The starting design was a 92-residue minibinder that sat with its first two helices against a cyanobacterial FHA domain-containing protein, covering several target loops and the neighbouring strands.

Target sequence: MITLTLLHPLQSIPVQNWTFGTESVVRVGRSTDNDVVLYSAVVSRHHVELRQDGDQWKVVNLGTNGTYIDGKRVDECDAKDGLIIRLASSGPKIQIRLEGEDNENSSVGTTSKRSSKMNANDKSKDTLVNQDT

Starting binder sequence: DRANMTPAEKALDKEVKRLMDELADLLEDFYKKNNTPDEEKATIDYLWFSLNQALAQLRLVGLRNTHRRIIRGMKKDPLAEFKKLLRYVRAQ

In silico complex, binder last:
């Protein structure tokens, strides 16, 4: 299971997310035939794909403006839980989450009282409000 | 509520999304033609984050009207319209 989260460009707080349970390819771009549609002028119509290759997810750039990790352009890389990619040097930031693995990002999902609701109830609400600032 | 949009709201939502894509095309063409600096592209890209939030909040009439106005400006005098957009975003 893979979750993509659009981050606010200045505050890096979640704005919107998409979860994919059974897909082995997730397509991201400005064209409406993508699985994640981003209307940014610097995003290519088919910009980046997340491809599952065996037990590993990979980030594969297709966009002419590039895909960036830590300010460096990548053509292809392995995805790790919590990885942040940027579409174009000036465009949207997407955080990648890989569900079902042990990871150091447990602070999001391991609040000690297990009060984090990972069920659909939290997802049915406007996530923009819950994650502002 | 996006889950309970009327047929009229669904039609308007579709038109807003079409206009957002059309504006993105015009800006992409403008960036290429003018070799727009990355800083200016990043400034304008901040605009679409605000518009995406307004779309989630179903501010559809305002989004449609705003996009139609900007698109007309980009088609008529793209340099002048782009400078206006930069000024607007920087003032926010």
């Amino acid at each position: 299971m893979i979750t993509l989260t659009l981050l606010h460009p200045l505050q890096s707080i979640p704005v919107q997310n998409w979860t994919f349970g059974t897909e082995s390819v997730v397509r991201v771009g400005r064209s409406t035939d993508n699985d994640v549609v981003l209307y940014s002028a610097v995003v290519s119509r088919h910009h980046v794909e997340l491809r599952q290759d065996g037990d590993q997810w990979k980030v594969v750039n297709l966009g002419t403006n590039g895909t960036y990790i830590d300010g460096k352009r990548v053509d292809e890389c392995d995805a790790k839980d919590g990885l942040i990619i940027r579409l174009a040097s000036s465009g949207p930031k997407i955080q990648i989450r890989l569900e079902g693995e042990d990871n150091e990002n447990s602070s999001v999902g391991t609040t000690s009282k297990r009060s984090s609701k990972m069920n659909a109830n939290d997802k049915s609400k406007d996530t923009l409000v819950n994650q502002d600032t | 509520d996006r889950a309970n949009m009327t047929p009229a709201e669904k039609a308007l939502d579709k038109e807003v999304k079409r206009l957002m894509d059309e504006l993105a095309d015009l800006l992409e063409d403008f960036y290429k033609k003018n070799n727009t600096p990355d800083e200016e592209k990043a400034t304008i890209d901040y605009l679409w984050f605000s518009l995406n939030q307004a779309l989630a909040q179903l501010r559809l009439v305002g989004l449609r009207n705003t996009h139609r106005r900007i698109i007309r400006g980009m088609k008529k005098d793209p340099l002048a319209e782009f400078k206006k957009l930069l000024r607007y975003v920087r003032a926010q």

On helix 1, binder Asp21, Asp25 and Glu28 formed salt bridges with target Arg30, and both aspartates also paired with target Arg45. Binder Lys17 and Met20 lay against target Tyr39, and binder Tyr31 against target Ala41 and Val42. On helix 2, binder Asp38 and Asp45 hydrogen-bonded to target Ser89 and Ser40, respectively, while binder Tyr46, Trp48 and Phe49 covered a largely nonpolar patch around target Leu6 and Pro9. All structures and binding effects described here were predicted by a model, and experiments might show otherwise.

The first mutant changed binder Tyr46 to Phe and Phe49 to Arg, and its predicted affinity was much lower than that of the start. The original helix 2 rings had rested on target Leu6, His8 and Pro9, but the mutant could not be placed reliably. Putting a charge against leucine and proline was a plausible cause, although the lost tyrosine hydroxyl may also have mattered.

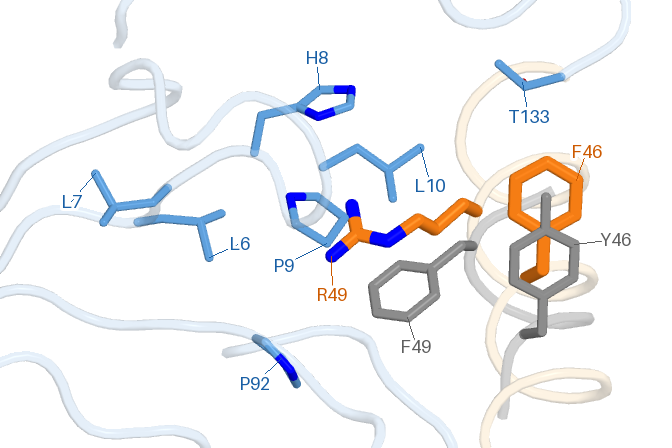
Binder Tyr46 to Phe and Phe49 to Arg, with old side chains in gray, new ones in orange, and target residues including Leu6, His8 and Pro9 in blue. These views use one predicted model apiece and draw its polar contacts as dashes; the discussion ignores those that don't recur across predictions.

Binder Leu27 to Met, on helix 1, was predicted to be severely damaging. The leucine had touched target Ala41, and with methionine no dependable binding arrangement emerged. Both side chains are hydrophobic, so the branched shape of leucine may have been what suited this site.

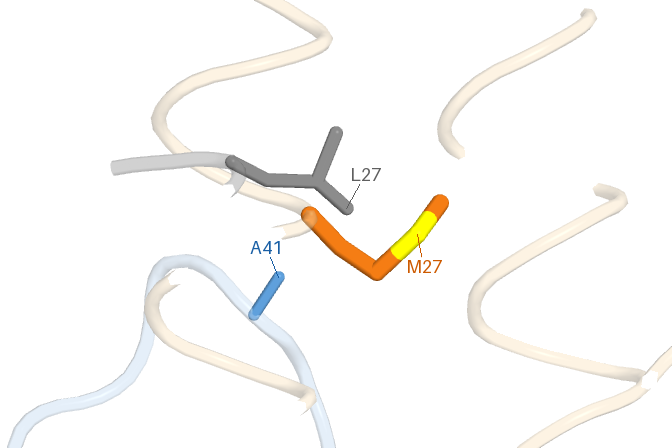
Binder Leu27 to Met beside target Ala41.

Changing binder Lys17 to Ile and Ala42 to Arg gave far lower predicted affinity. The helix 1 lysine had lain against target Tyr39, while the helix 2 alanine only grazed target Ser90. The mutant's placement was uncertain, leaving open whether the shorter, branched isoleucine or the bulky arginine was responsible.

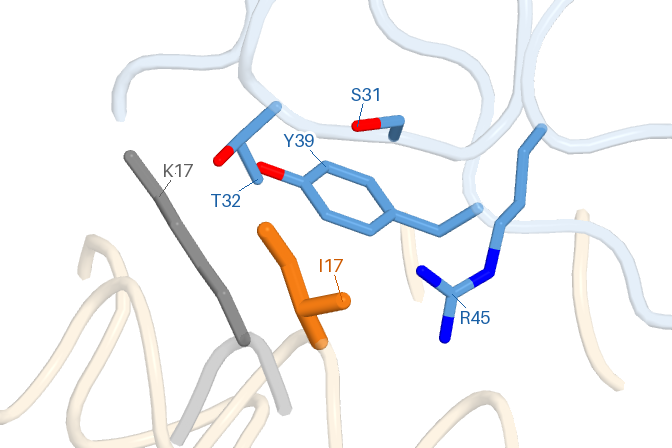
Binder Lys17 to Ile with target Ser31, Thr32, Tyr39 and Arg45.

Binder Leu27 to Gly with Ala56 to Leu was also predicted to be very damaging, and yielded no reliable complex. Glycine removed the side chain that had met target Ala41, and it tends to destabilize helices. Binder Ala56, on helix 2, had no lasting target contact, but enlarging it could have disturbed the binder's own packing.

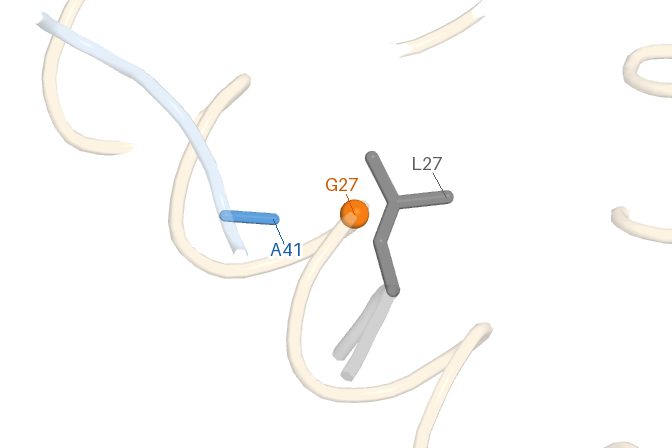
Binder Leu27 to Gly next to target Ala41.

With binder Asp25 to Tyr and Ala56 to Leu, predicted affinity was again much lower than for the start. Tyrosine removed a charge that had paired with target Arg30 and Arg45. The mutant had no well-defined position on the target, however, and the loss could not be assigned to either substitution.

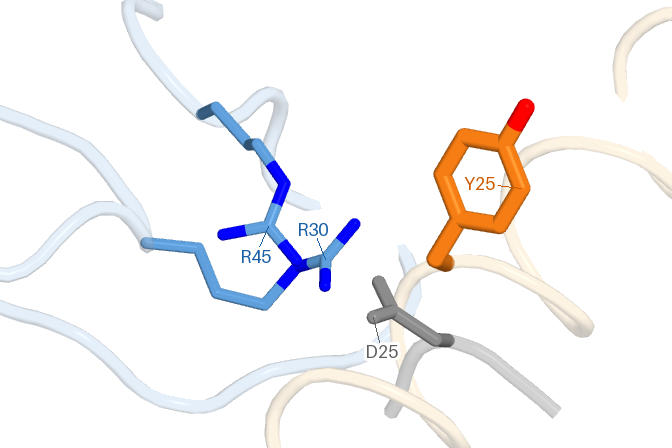
Binder Asp25 to Tyr near target Arg30 and Arg45, with the mutant laid onto the earlier design's pose.

The combination of binder Glu28 to Leu and Phe49 to Val was predicted to be strongly damaging. Leucine traded the salt bridge to target Arg30 for contact with target Ala41 and Val42, and valine met target Val15 instead of Leu6 and Pro9. The binder shifted, and its Asp25 lost its salt bridges too. The new nonpolar contacts apparently could not replace the charge pairing and aromatic coverage.

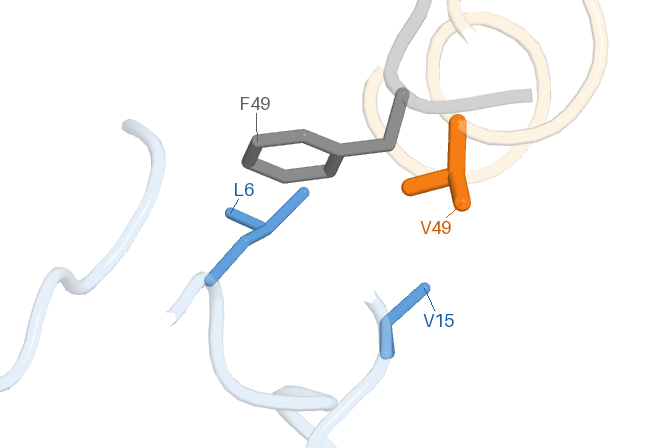
Binder Phe49 to Val with target Leu6 and Val15, the old binder laid onto the new pose.

Binder Lys41 to Phe, on helix 2, lowered predicted affinity sharply. The lysine had leaned on target Val42, whereas the mutant found no convincing placement. A flexible chain may have fitted against this loop more easily than a rigid ring.

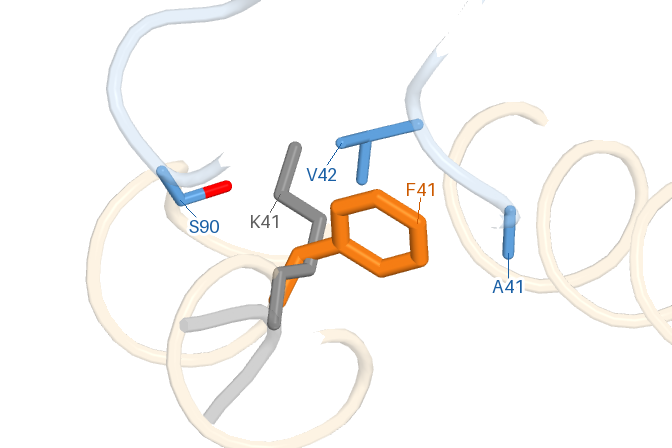
Binder Lys41 to Phe near target Ala41, Val42 and Ser90, with the mutant laid onto the earlier design's pose.

Binder Thr36 to Val with Tyr46 to Arg gave much higher predicted affinity. Position 36, in a binder loop, made no sustained target contact in either form. At position 46, arginine lay along target Pro9 and Leu10, where tyrosine had met His8 and Pro9. As the pose shifted, binder Asn52 gained a hydrogen bond to the backbone of target Tyr39, binder Asp21 a backbone hydrogen bond to target Arg30, and binder Asp45 a contact with target Gly91. This reseating may explain the gain, though neither substitution was tested alone. Both were carried forward in the current lead.

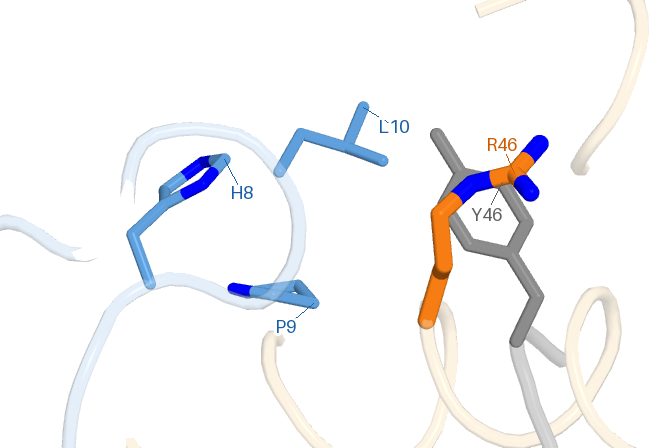
Binder Tyr46 to Arg beside target His8, Pro9 and Leu10.

Against the current lead, binder Arg46 to Tyr with Leu58 to Glu was predicted to be highly damaging. Tyrosine touched target His8 again, along with Pro9 and Leu10, and the binder moved, losing the new interactions of its Asp21, Asp45 and Asn52. Binder loop position 58 stayed off the interface. The reversal suggested that arginine supported the preferred pose, although the glutamate could have contributed to the loss.

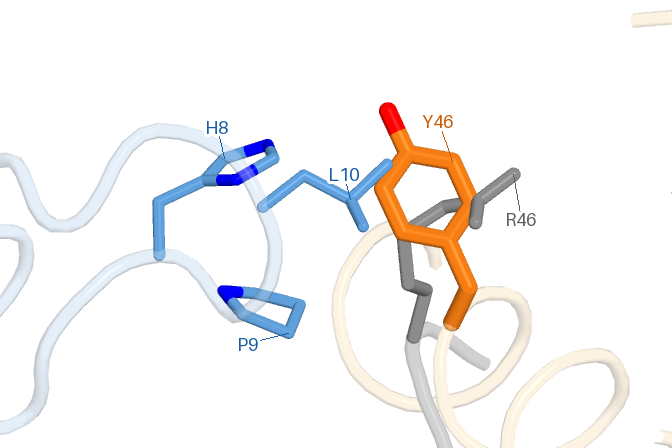
Binder Arg46 to Tyr beside target His8, Pro9 and Leu10.

Binder His67 to Leu, on helix 3, was predicted to be advantageous. Neither residue made steady contact with the target. The pose shifted and binder Asp21 lost its backbone hydrogen bond to target Arg30, so the contacts did not explain the gain; better packing within the binder was one possibility. This mutant became the current lead, retaining Val36 and Arg46.

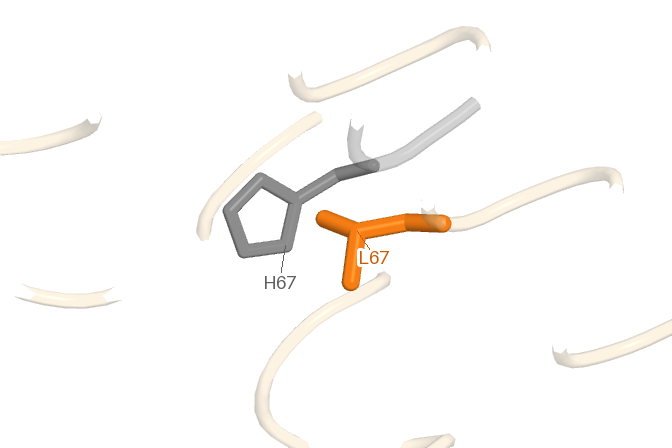
Binder His67 to Leu, with no target residue close enough to be drawn.

For binder Lys41 to Leu with Ala42 to Arg, predicted affinity was far lower than for the current lead. Leucine kept the contact with target Val42 and reached target Asn65, while arginine, like alanine, touched target Ser90. In the shifted pose, binder Glu28 gained hydrogen bonds to target Ser44 and the backbone of target Arg45. However, binder Lys17 and Met20 left target Tyr39, and binder Tyr31 left target Ala41, suggesting that changes on helix 2 had cost helix 1 its packing.

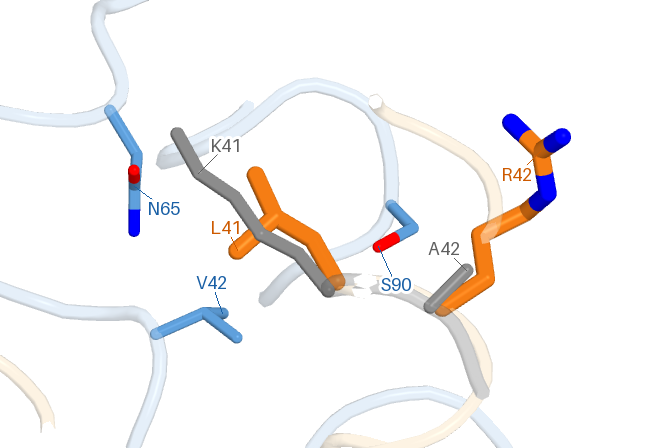
Binder Lys41 to Leu and Ala42 to Arg with target Val42, Asn65 and Ser90, the old binder laid onto the new pose.

On its own, binder Asp25 to Tyr was predicted to be tolerated, with about the same affinity, and was not kept. Tyrosine made no lasting contact in place of the salt bridges to target Arg30 and Arg45, and binder Asp21 also let go of target Arg45. The remaining bridges to target Arg30 may have sufficed. This cast suspicion on Ala56 to Leu in the earlier pairing, though that mutant had a different parent.

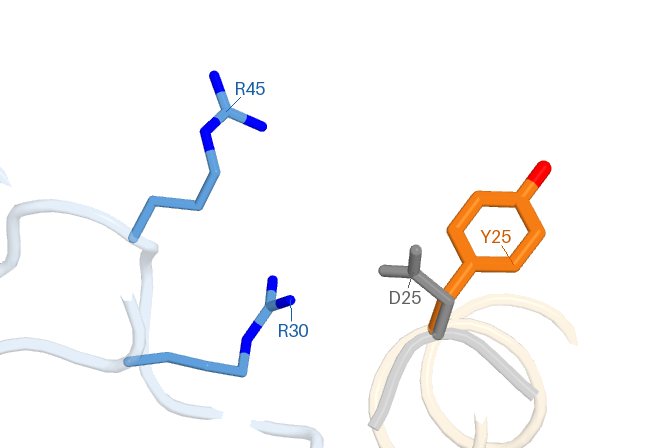
Binder Asp25 to Tyr with target Arg30 and Arg45.

Binder Gln53 to Ile, on helix 2, left predicted affinity essentially unchanged. A hydrogen bond to target Gln16 gave way to nonpolar contact with target Val15, and binder Asn52 gained contact with target Leu38. The exchange seemed roughly even, and the current lead kept its glutamine.

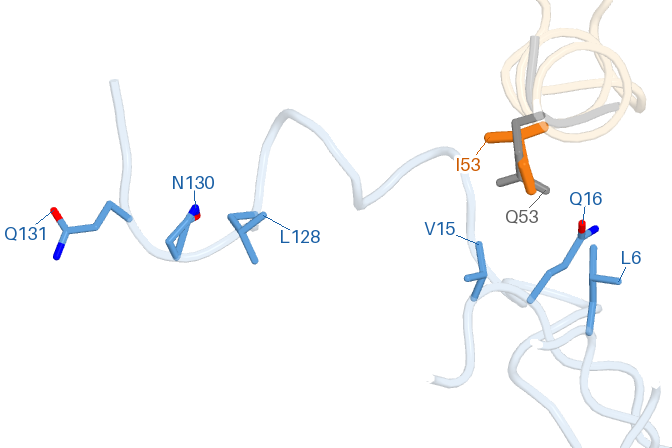
Binder Gln53 to Ile among target residues including Leu6, Val15 and Gln16.

Changing binder Asp45 to Arg was predicted to be severely damaging. Arginine still touched target Gly91, but gave up the hydrogen bond to target Ser40 and brought a positive charge close to target Arg86. The binder shifted, its Trp48 reaching target Ala41 while its Asp38 and Ala42 parted from target Ser89 and Ser90. The missing hydrogen bond and the repulsion probably both counted.

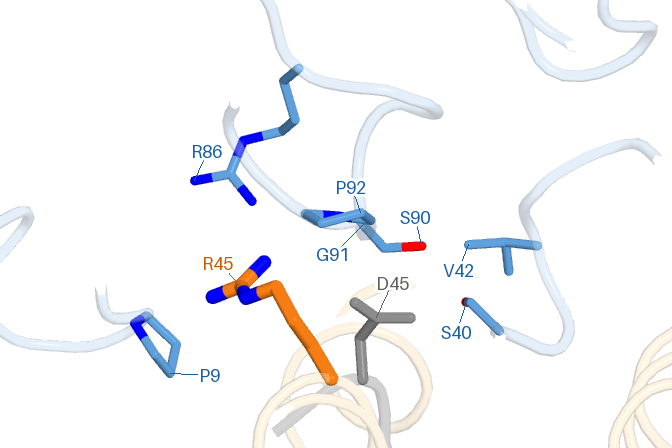
Binder Asp45 to Arg among target residues including Ser40, Arg86 and Gly91.

Binder Ala24 to Val together with Trp48 to Leu produced much lower predicted affinity. Alanine had touched only target Arg30, whereas valine also met target Tyr39, Ser40 and Ala41. Leucine contacted target Ser40 and Ala41, where tryptophan had covered Tyr39 and Ser40. Binder Asp21 lost its salt bridges, and binder Lys17 came off target Tyr39. Crowding beneath helix 1, loss of the broad ring on helix 2, or both could have been responsible.

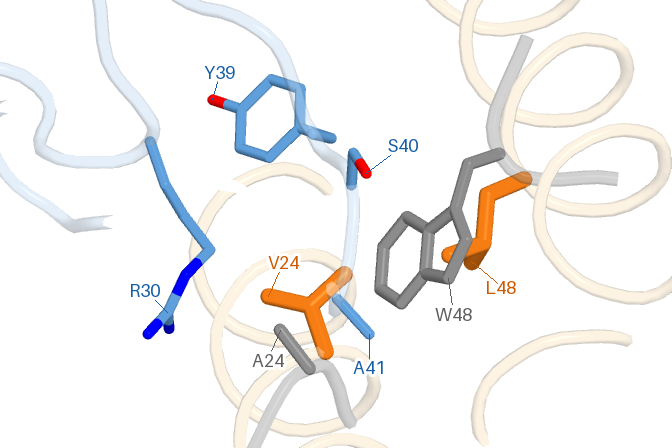
Binder Ala24 to Val and Trp48 to Leu with target Arg30, Tyr39, Ser40 and Ala41.

A mutant carrying binder Phe49 to Asn and Gln57 to Lys had far lower predicted affinity and could not be positioned with any certainty. The phenylalanine had spanned target Leu6, His8, Pro9 and Val15, while the glutamine, farther along helix 2, had no persistent partner on the target. Placing a small polar residue on that patch was the likelier cause, though it was not isolated.

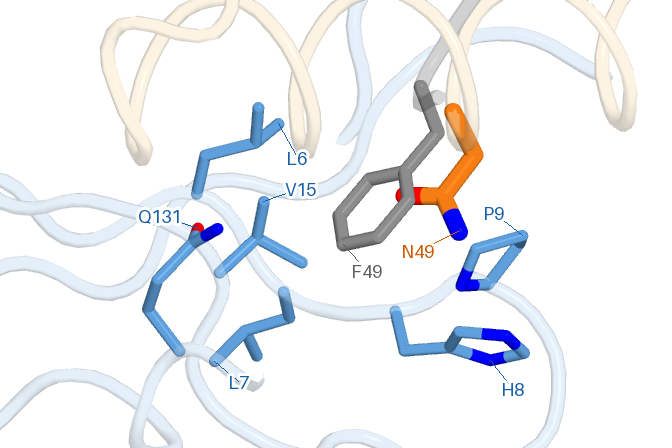
Binder Phe49 to Asn among target residues including Leu6, His8, Pro9 and Val15.

Binder Asp45 to Ile with Arg46 to Val was predicted to be very damaging. Isoleucine touched target Pro9 and Gly91, and valine preserved contact with target Pro9 and Leu10. Yet the pose moved, the hydrogen bond to target Ser40 was gone, and binder Asp38 lost its bond to target Ser89. Both replacements of binder Asp45 thus pointed to the value of its hydrogen bond, though here the loss of Arg46 may have shared the blame.

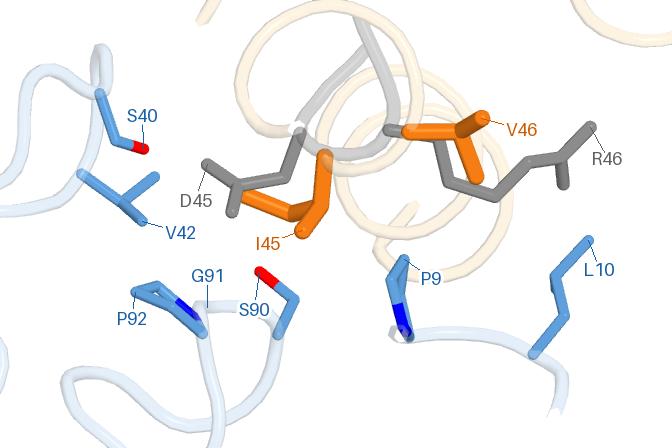
Binder Asp45 to Ile and Arg46 to Val among target residues including Pro9, Leu10, Ser40 and Gly91.

Binder Asp38 to Thr, early in helix 2, was predicted to be tolerated, with no clear change in affinity, and was not carried forward. Threonine only brushed target Ser89 and Ser90, where aspartate had hydrogen-bonded to Ser89. That bond therefore appeared dispensable, and its loss was unlikely to explain the outcomes at binder position 45.

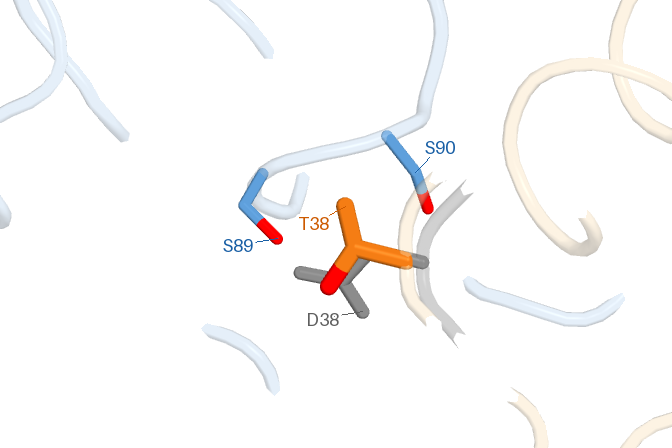
Binder Asp38 to Thr beside target Ser89 and Ser90.

The best design in the series carried Thr36 to Val, Tyr46 to Arg and His67 to Leu. Its predicted affinity was much higher than that of the start, and its interface was modelled with confidence.

Final binder sequence: DRANMTPAEKALDKEVKRLMDELADLLEDFYKKNNVPDEEKATIDRLWFSLNQALAQLRLVGLRNTLRRIIRGMKKDPLAEFKKLLRYVRAQ

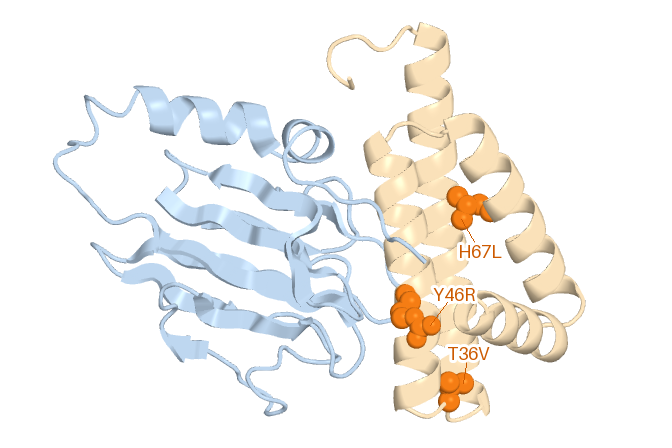
The whole final complex, with the target in pale blue, the binder in pale orange and the side chains that differ from the start as orange spheres.

Overall, the predictions favored an acidic helix 1 facing target Arg30 and Arg45. Binder Asp21 and Glu28 supplied charge pairing there, while Asp25 could be spared in the best design. Around them, the preferred binder kept a small Ala24, leucine at position 27, Tyr31 on target Ala41 and Val42, and the long chains of Lys17 and Met20 on target Tyr39.

On helix 2, the predictions favored a flexible Lys41 against target Val42, Asp45 bonded to target Ser40, Arg46 along target Pro9 and Leu10, and large aromatics at positions 48 and 49 over target Tyr39 and the Leu6 patch. Away from the interface, they preferred leucine to histidine at binder position 67. Support for binder positions 17, 24, 28, 46, 48 and 49 came only from paired substitutions, while positions 38 and 53 each tolerated losing a hydrogen bond. The clearest things to avoid in the binder, by these predictions, were a positive charge at position 45 near target Arg86, phenylalanine at 41 and methionine at 27, with weaker evidence against enlarging Ala24, Ala42 or Ala56 and against removing the rings of Trp48 and Phe49.